# Designing an antibody Fv against quinol monooxygenase YgiN

The target is quinol monooxygenase YgiN from Bacteroidota: MKAVKVTYTVAREFAEKNNQNIQAFLEEVKAIGDHGMRYHVFLAEDGKTFTHLSIYNNDASQKRFLALKTFLTFQQQRDENLESEPRIEALNLLHTSHAVFN

The starting Fv, numbered sequentially along each chain, is: VH: QVQLVQSGAEVKKPGSSVKVSCKASGGSLTDYQVGWVRQAPGQGLEWVGSVIPVLDLTNYARKFQGRVTITADKSSNIAYMELTSLRFEDTAVYYCAREPNPYNPRRRGRRRDGAYVWGQGTTVTVSS VL: QSALTQPPSASGSPGQSVTISCTGTYNDFRDFDFVSWYQQHAGKVPKLMIFEVSKRPSGVPDRFSGSKSGNTASLTVSGLQAEDEADYYCSSYDFSLSISVFGGGTKLTVL

A model of the two together, with the target as the first chain:
């Protein structure tokens, strides 16, 4: 089981489009059904700093997500509108109050 | 000025294993893709596999699946490739290479060619 | 089964231009700018000549240029010189398989 945290800031005028692109790739994730991932996106008070927290049950689930066309489109457009480079952190899941999967 | 320095040449018998190291200095491996590429005598470049340490993500060419293990030690800034069940056709120069992380490319127009760095190569000879 | 197809050889006389092609098996190049070209002289480590389709690293002469159209990337060497005689490899990342891919290489001969 693996977790990844990504934090980045986009230009203010791009923030709403970035949100729409996130909605698009999460709609594709939902359409696939049970896929061994939990994906959460948070917006900071400044309205332009995003944090993505993802948890995957295995490497195959992570690779399947990273290959989604809507996700790759989101990345490409976000990367053209960054105020700062994304910070990526691999995390170890230590404890949960409830089961993450099934 | 990032440099990748690989471990020295190895002579191995068929059926044994080799573990090649790749140490980075002057920069980090953590946020990059670290690939392993080999070249048999008189042959072209062949991708073996890679690790993206920040994502804890490894991939192997189908040809090597089950025989290769690629790891990275983020604290020591060293990547490793271990190849098992060596055969005569595994005789090659093995390169490590640092490349941009395809899932976190630098901002366009701010990318630096310094993200691409190759090690000097490690000659592995499989001989009886 | 991703593959990048290059011609096995190319040649030209000094001062001429030569173009080496690199064609993907699927839509590898259409959506993303991750094509690199490497030059390798015999017994040497590969040297990056082009990254992100068309960008040149510091110290690479501007007579080396890169482009793409559809699923084919191209390396053009203009003003061909004797020292350009080498093997040339294209490389890209296959997002559907999460792997890197190299072309088979092209031996460029300067006549």
């Amino acid at each position: 089981m693996k977790a990844v945290k990504v934090t980045y800031t986009v230009a203010r005028e791009f923030a709403e489009k970035n949100n729409q692109n996130i909605q698009a790739f999460l709609e594709e994730v939902k359409a696939i059904g049970d896929h061994g991932m939990r994906y959460h996106v948070f917006l900071a008070e400044d309205g332009k700093t995003f944090t993505h927290l993802s948890i995957y049950n295995n490497d195959a689930s992570q690779k399947r997500f990273l290959a989604l066309k809507t996700f790759l489109t989101f990345q490409q457009q976000r990367d053209e509108n960054l105020e700062s480079e994304p910070r990526i952190e691999a995390l170890n899941l230590l404890h949960t109050s409830h089961a993450v999967f099934n | 000025q990032v440099q990748l320095v690989q471990s020295g040449a190895e002579v191995k018998k068929p059926g044994s294993s080799v573990k090649v190291s790749c140490k980075a200095s002057g920069g980090s491996l953590t946020d990059y893709q670290v690939g392993w590429v080999r070249q048999a005598p008189g042959q072209g470049l062949e991708w073996v596999g890679s690790v993206i340490p920040v994502l804890d993500l490894t991939n192997y060419a189908r040809k090597f699946q089950g025989r290769v293990t690629i790891t990275a030690d983020k604290s020591s800034n060293i990547a490793y490739m271990e190849l098992t069940s060596l055969r005569f056709e595994d005789t090659a120069v093995y390169y490590c290479a640092r490349e941009p992380n395809p899932y976190n490319p630098r901002r366009r127009g701010r990318r630096r060619d310094g993200a691409y760095v190759w090690g000097q190569g490690t000659t592995v000879t499989v001989s009886s | 089964q991703s593959a990048l197809t290059q011609p096995p050889s190319a040649s030209g006389s000094p001062g001429q231009s030569v173009t080496i092609s690199c064609t993907g098996t699927y839509n590898d190049f259409r959506d993303f700018d991750f094509v690199s070209w490497y030059q390798q002289h015999a017994g040497k480590v590969p040297k990056l000549m082009i990254f992100e389709v068309s960008k040149r690293p510091s110290g690479v002469p501007d007579r080396f240029s890169g482009s793409k159209s559809g699923n084919t990337a191209s390396l053009t060497v203009s003003g061909l010189q004797a020292e350009d005689e080498a093997d040339y490899y294209c490389s890209s990342y296959d997002f559907s398989l999460s792997i890197s891919v190299f072309g088979g290489g092209t031996k460029l001969t300067v006549l």

All structures and binding effects here are computed predictions, and none has been measured.

## The heavy CDR-H2 and light CDR-L3 loops

Is heavy L55K predicted to gain affinity over its parent, the best design so far? No, predicted affinity falls sharply. Leu55 packs against target Val4, and its backbone hydrogen-bonds to target Lys2. With lysine, no reliable binding pose emerges, probably because a positive charge suits neither neighbor.

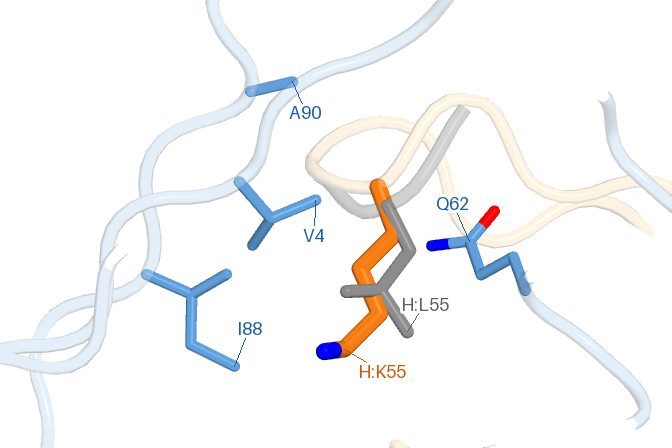
Heavy L55K on the parent's pose near target Val4, Gln62, Ile88 and Ala90, with the old side chain gray, the new one orange and target residues blue. In every panel, a dashed line is a polar contact in that particular model; only those that persist from model to model count as bonds in the text.

Does light S96F bind less well than the parent in the model? Yes, less well. Ser96 only grazes target Ala67, and phenylalanine finds no stable partner. These contacts leave the loss unexplained.

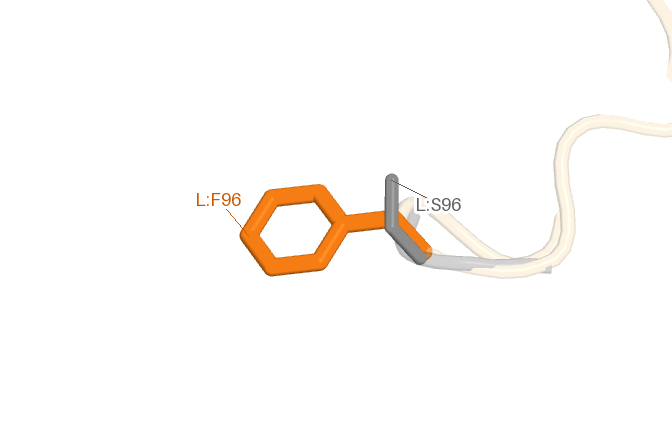
Light S96F, with the parent laid onto the new pose and no target residue close enough to draw.

## The CDR-H3 tip and CDR-L1

Is heavy Y103T predicted to bind more strongly? No, it appears comparable, and the parent stays. Like tyrosine, threonine packs against target Leu66 and keeps a backbone hydrogen bond to target Gln75, while heavy Leu57 adds contact with target Asp59. The aromatic ring seems dispensable.

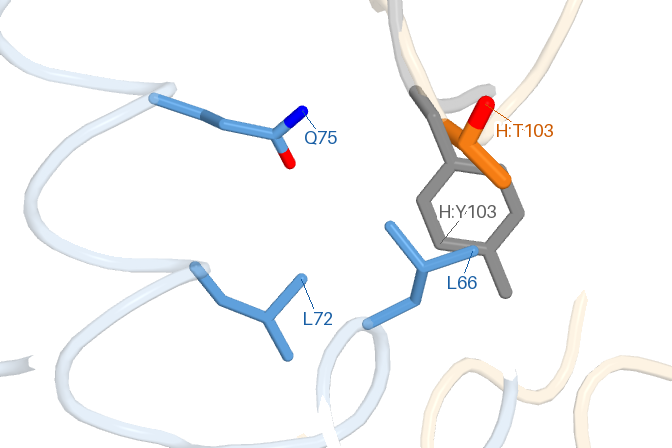
Heavy Y103T beside target Leu66, Leu72 and Gln75.

Is heavy Y103E a gain-of-affinity replacement in the model? No, it greatly reduces predicted affinity. The contacts with target Leu66 and Gln75 give way to an uncertain pose. Since threonine is tolerated, the likely problem is placing a charge against leucine.

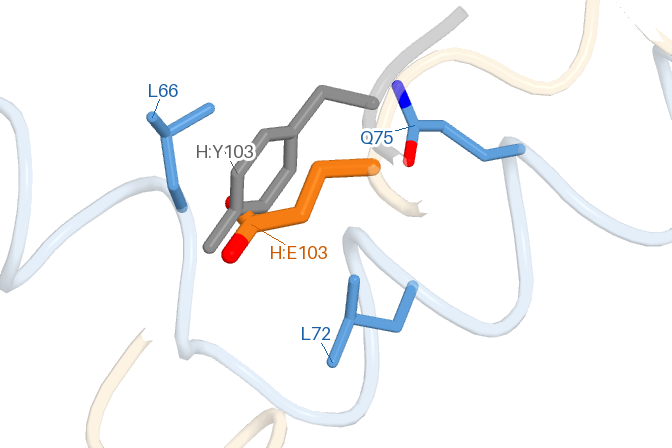
Heavy Y103E on the parent's pose near target Leu66, Leu72 and Gln75.

Is light F32Y expected to bind less well than the parent? No, about as well. Phe32 has no consistent target contact, whereas tyrosine rests against target Leu72. The added contact brings no clear benefit, so phenylalanine stays.

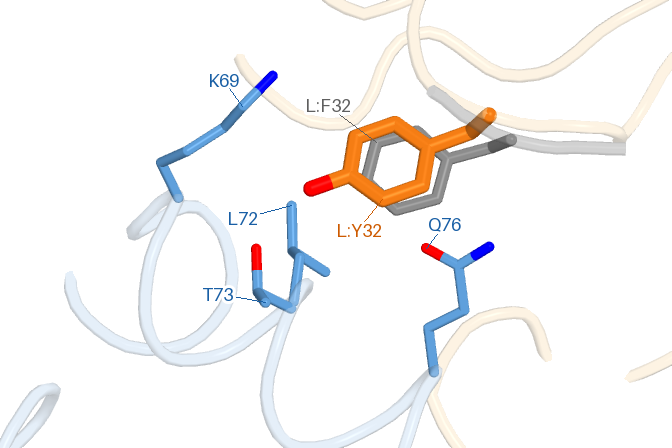
Light F32Y beside target Lys69, Leu72, Thr73 and Gln76.

Is heavy R106N predicted to bind more strongly? No, it appears similar and is not kept. Arg106 lies against target Glu85, which asparagine hardly reaches. Despite their opposite charges, the original pair apparently contributes little.

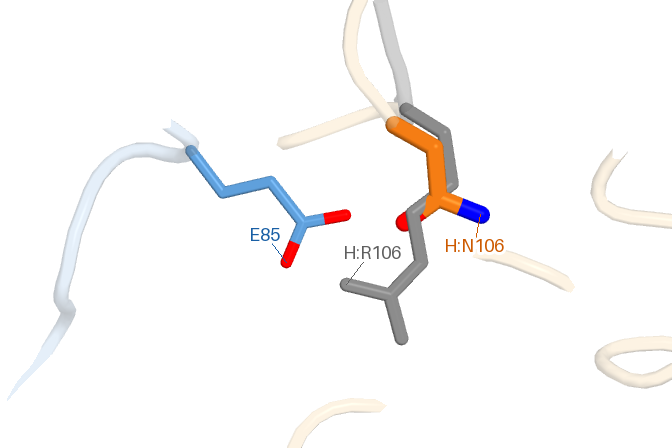
Heavy R106N beside target Glu85.

## Side chains facing target Val4 and Leu72

Does heavy L55A raise predicted affinity? No, it lowers it. Alanine keeps the backbone bond to target Lys2 but no longer packs against target Val4. Heavy Thr58 also loses its bond to target Lys63, and heavy Asn104 its contact with target Ile88, although heavy Leu57 gains target Asp59. Together with L55K, this suggests that position 55 needs nonpolar bulk.

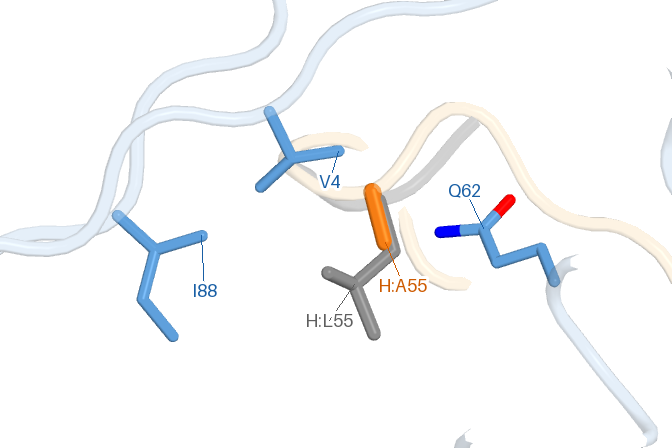
Heavy L55A beside target Val4, Gln62 and Ile88.

Does light F95L bind less well than the parent in the model? Yes, it is weaker. Both side chains meet target Leu72, but the pose shifts: heavy Pro105 now touches target Gln75 and Asp79, and the heavy Arg106 backbone bonds to that aspartate. The broad ring may seat the Fv better, and the extra contacts do not compensate.

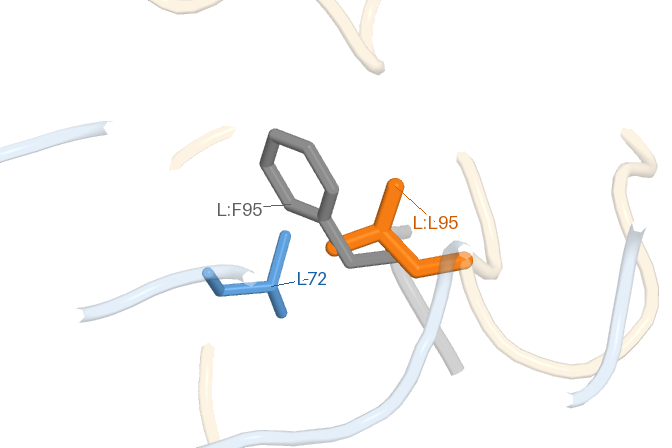
Light F95L beside target Leu72.

## CDR-H3 along the target's acidic stretch

Is heavy R107Q predicted to bind more strongly? No, it appears to bind more weakly. Arg107 brushes target Asp79 and Glu85, while glutamine holds no lasting contact and the Fv repositions. Such light contacts do not establish the cause.

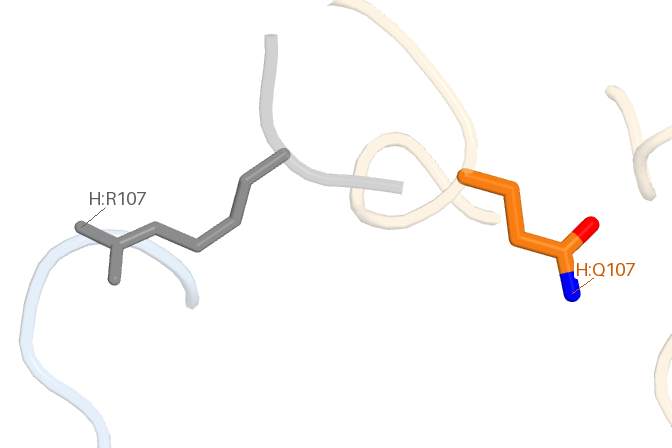
Heavy R107Q, with the parent laid onto the new pose and no target residue close enough to draw.

Is heavy N104L a gain-of-affinity replacement in the model? Yes, predicted affinity improves, and this variant becomes the parent. Asn104 packs against target Pro86 and Ile88. Leucine keeps the Ile88 contact, heavy Leu55 joins it there, and heavy Pro105 settles against target Asp79 and Leu82. A hydrocarbon side chain probably suits this nonpolar patch better than an amide that is costly to strip of water.

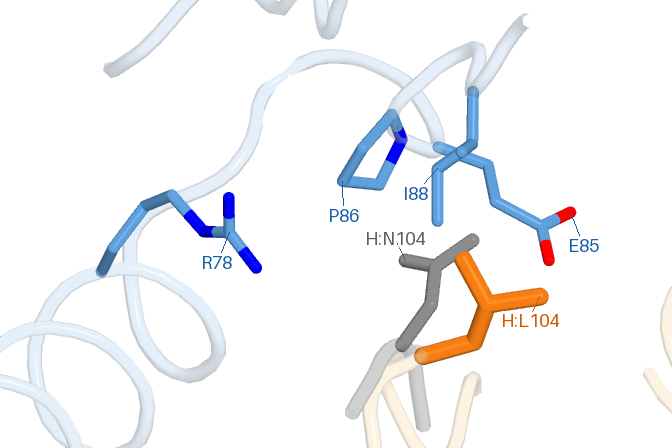
Heavy N104L beside target Arg78, Glu85, Pro86 and Ile88.

## Heavy-chain contacts with the target's helices

Is heavy T58R expected to bind less well than the new parent? No, about equally, and threonine stays. Arginine preserves the backbone bond to target Lys63 and adds a salt bridge to target Asp59. The bridge may only repay the cost of desolvating and immobilizing a long, charged side chain.

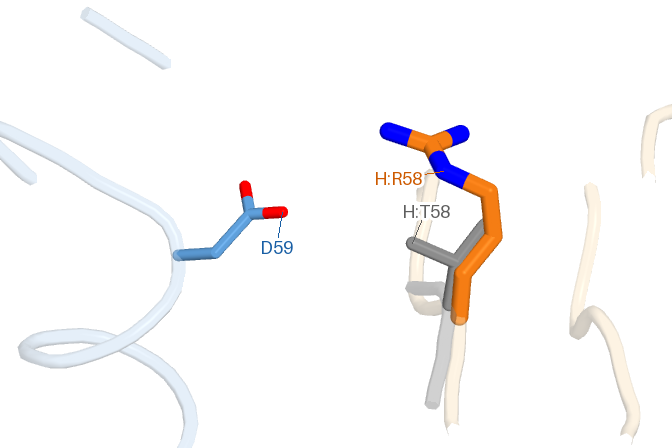
Heavy T58R beside target Asp59.

Is heavy L57A predicted to bind more strongly? No, it appears far weaker. Leu57 packs against target Lys63, and with alanine the model finds no dependable pose. Lysine's hydrocarbon stem offers a nonpolar surface, which a methyl group is probably too short to cover.

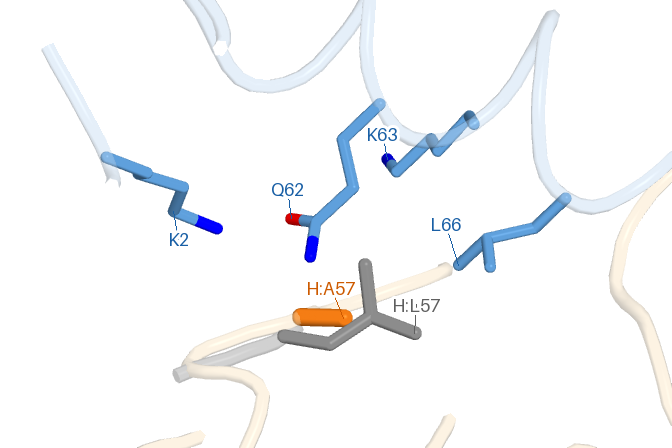
Heavy L57A on the parent's pose near target Lys2, Gln62, Lys63 and Leu66.

Does heavy Y103K increase predicted affinity? No, it reduces it. Lysine retains the contacts with target Leu66 and Gln75, and the heavy Arg106 backbone gains a bond to target Asp79, but heavy Leu55 leaves target Ile88. Position 103 seems to prefer neutral residues, with lysine's long stem perhaps making it less disruptive than glutamate.

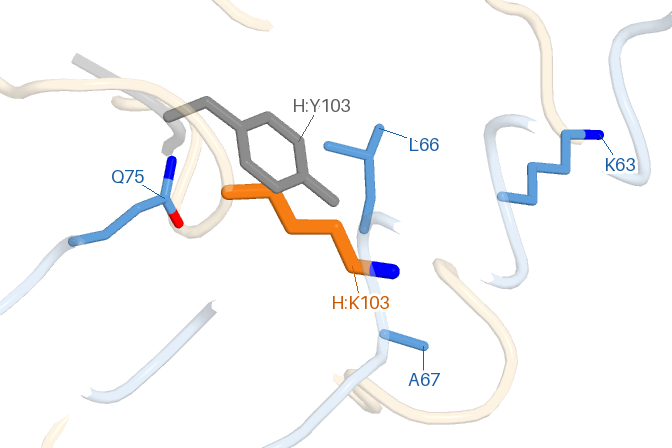
Heavy Y103K beside target Lys63, Leu66, Ala67 and Gln75.

## CDR-H1 and the CDR-H3 arginines

Does heavy D31N bind less well than the parent in the model? No, it binds better and is carried forward. Asp31 makes no sustained contact, and asparagine only skims target Ile88. Removing a charge beside this nonpolar patch may help, though the contact alone explains little.

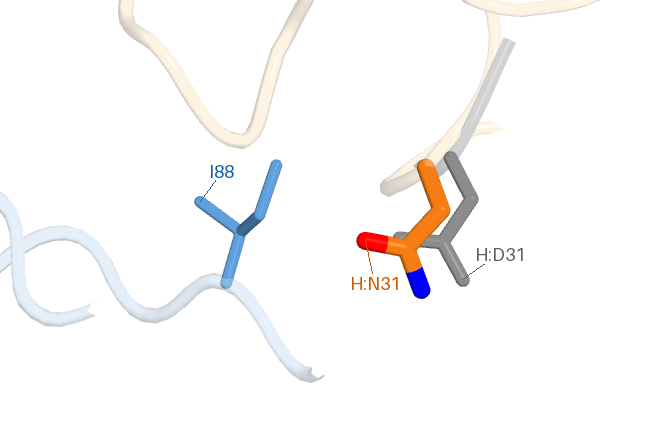
Heavy D31N beside target Ile88.

Is heavy R107S predicted to bind more strongly? Yes, it appears stronger and joins N104L/D31N in the parent. Serine gives up arginine's faint contact with target Glu85, while light Arg30 gains a hydrogen bond to target Gln75. Glutamine also lost contact here yet fared worse, on an earlier parent, so shedding the charge is not a sufficient explanation. Serine's small size may let the loops settle differently.

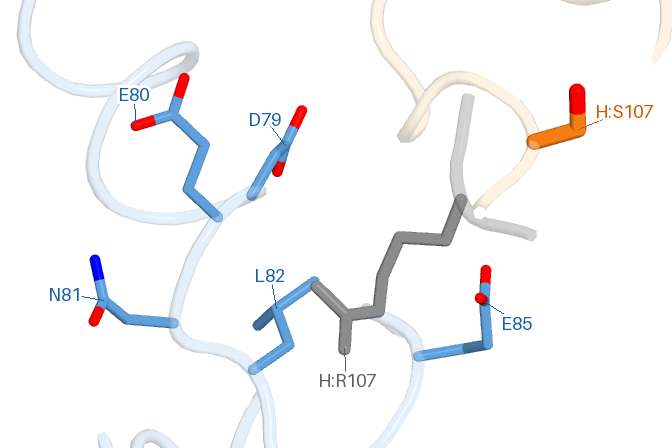
Heavy R107S beside target Asp79, Glu80, Asn81, Leu82 and Glu85.

Is heavy R108W a gain-of-affinity replacement in the model? No, predicted affinity drops steeply. Arg108 hydrogen-bonds to the backbone of target Asp79, whereas tryptophan spreads across target Leu82, Glu83, Ser84 and Glu85. Light Phe32 gains target Leu72, but heavy Arg112 loses its salt bridge to target Glu85, and light Arg30 loses target Leu72 and Gln75. The bulky ring seems to trade a polar network for less useful packing.

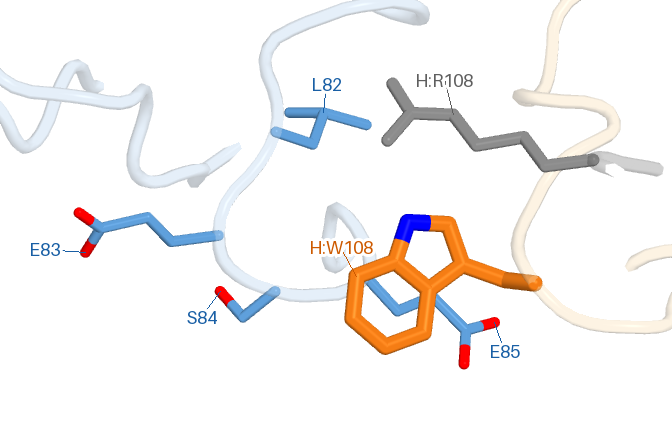
Heavy R108W, with the parent laid onto the new pose, near target Leu82, Glu83, Ser84 and Glu85.

## The whole interface

The best design carries heavy D31N/N104L/R107S and is predicted to bind far better than the starting Fv, with a confidently modelled interface: VH: QVQLVQSGAEVKKPGSSVKVSCKASGGSLTNYQVGWVRQAPGQGLEWVGSVIPVLDLTNYARKFQGRVTITADKSSNIAYMELTSLRFEDTAVYYCAREPNPYLPRSRGRRRDGAYVWGQGTTVTVSS VL: QSALTQPPSASGSPGQSVTISCTGTYNDFRDFDFVSWYQQHAGKVPKLMIFEVSKRPSGVPDRFSGSKSGNTASLTVSGLQAEDEADYYCSSYDFSLSISVFGGGTKLTVL

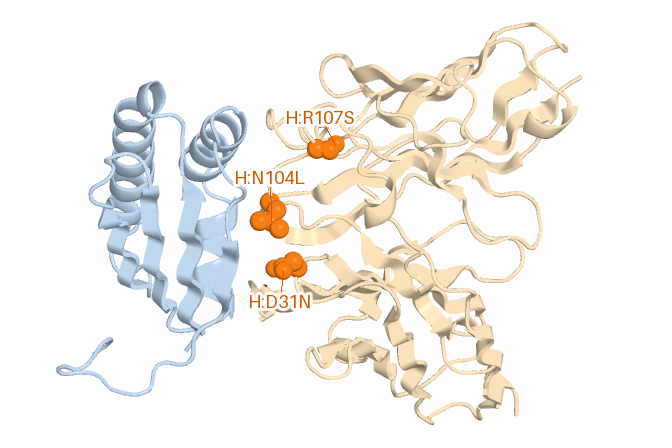
The final complex, with the target pale blue, the binder pale orange and heavy D31N/N104L/R107S as orange spheres.

The predictions favor substantial nonpolar side chains at the core: heavy Leu55 on target Val4, heavy Leu57 on target Lys63 and Leu66, heavy Leu104 on target Pro86 and Ile88, and light Phe95 on target Leu72. Heavy position 103 does best uncharged, as tyrosine or threonine.

Polar contacts surround this core. The CDR-H2 backbone bonds to target Lys2, Gln62 and Lys63, heavy Arg108 to the target Asp79 backbone, and light Arg30 to target Gln75, while heavy Arg112 pairs with target Glu85. At the margins, the model prefers asparagine at heavy 31 and serine at heavy 107.

The predictions argue against charge at heavy 55 or 103, shortening heavy 55 or 57 to alanine, and leucine at light 95. They also disfavor glutamine at heavy 107 and bulky rings at heavy 108 or light 96. An extra contact, even a salt bridge, does not by itself promise stronger predicted binding.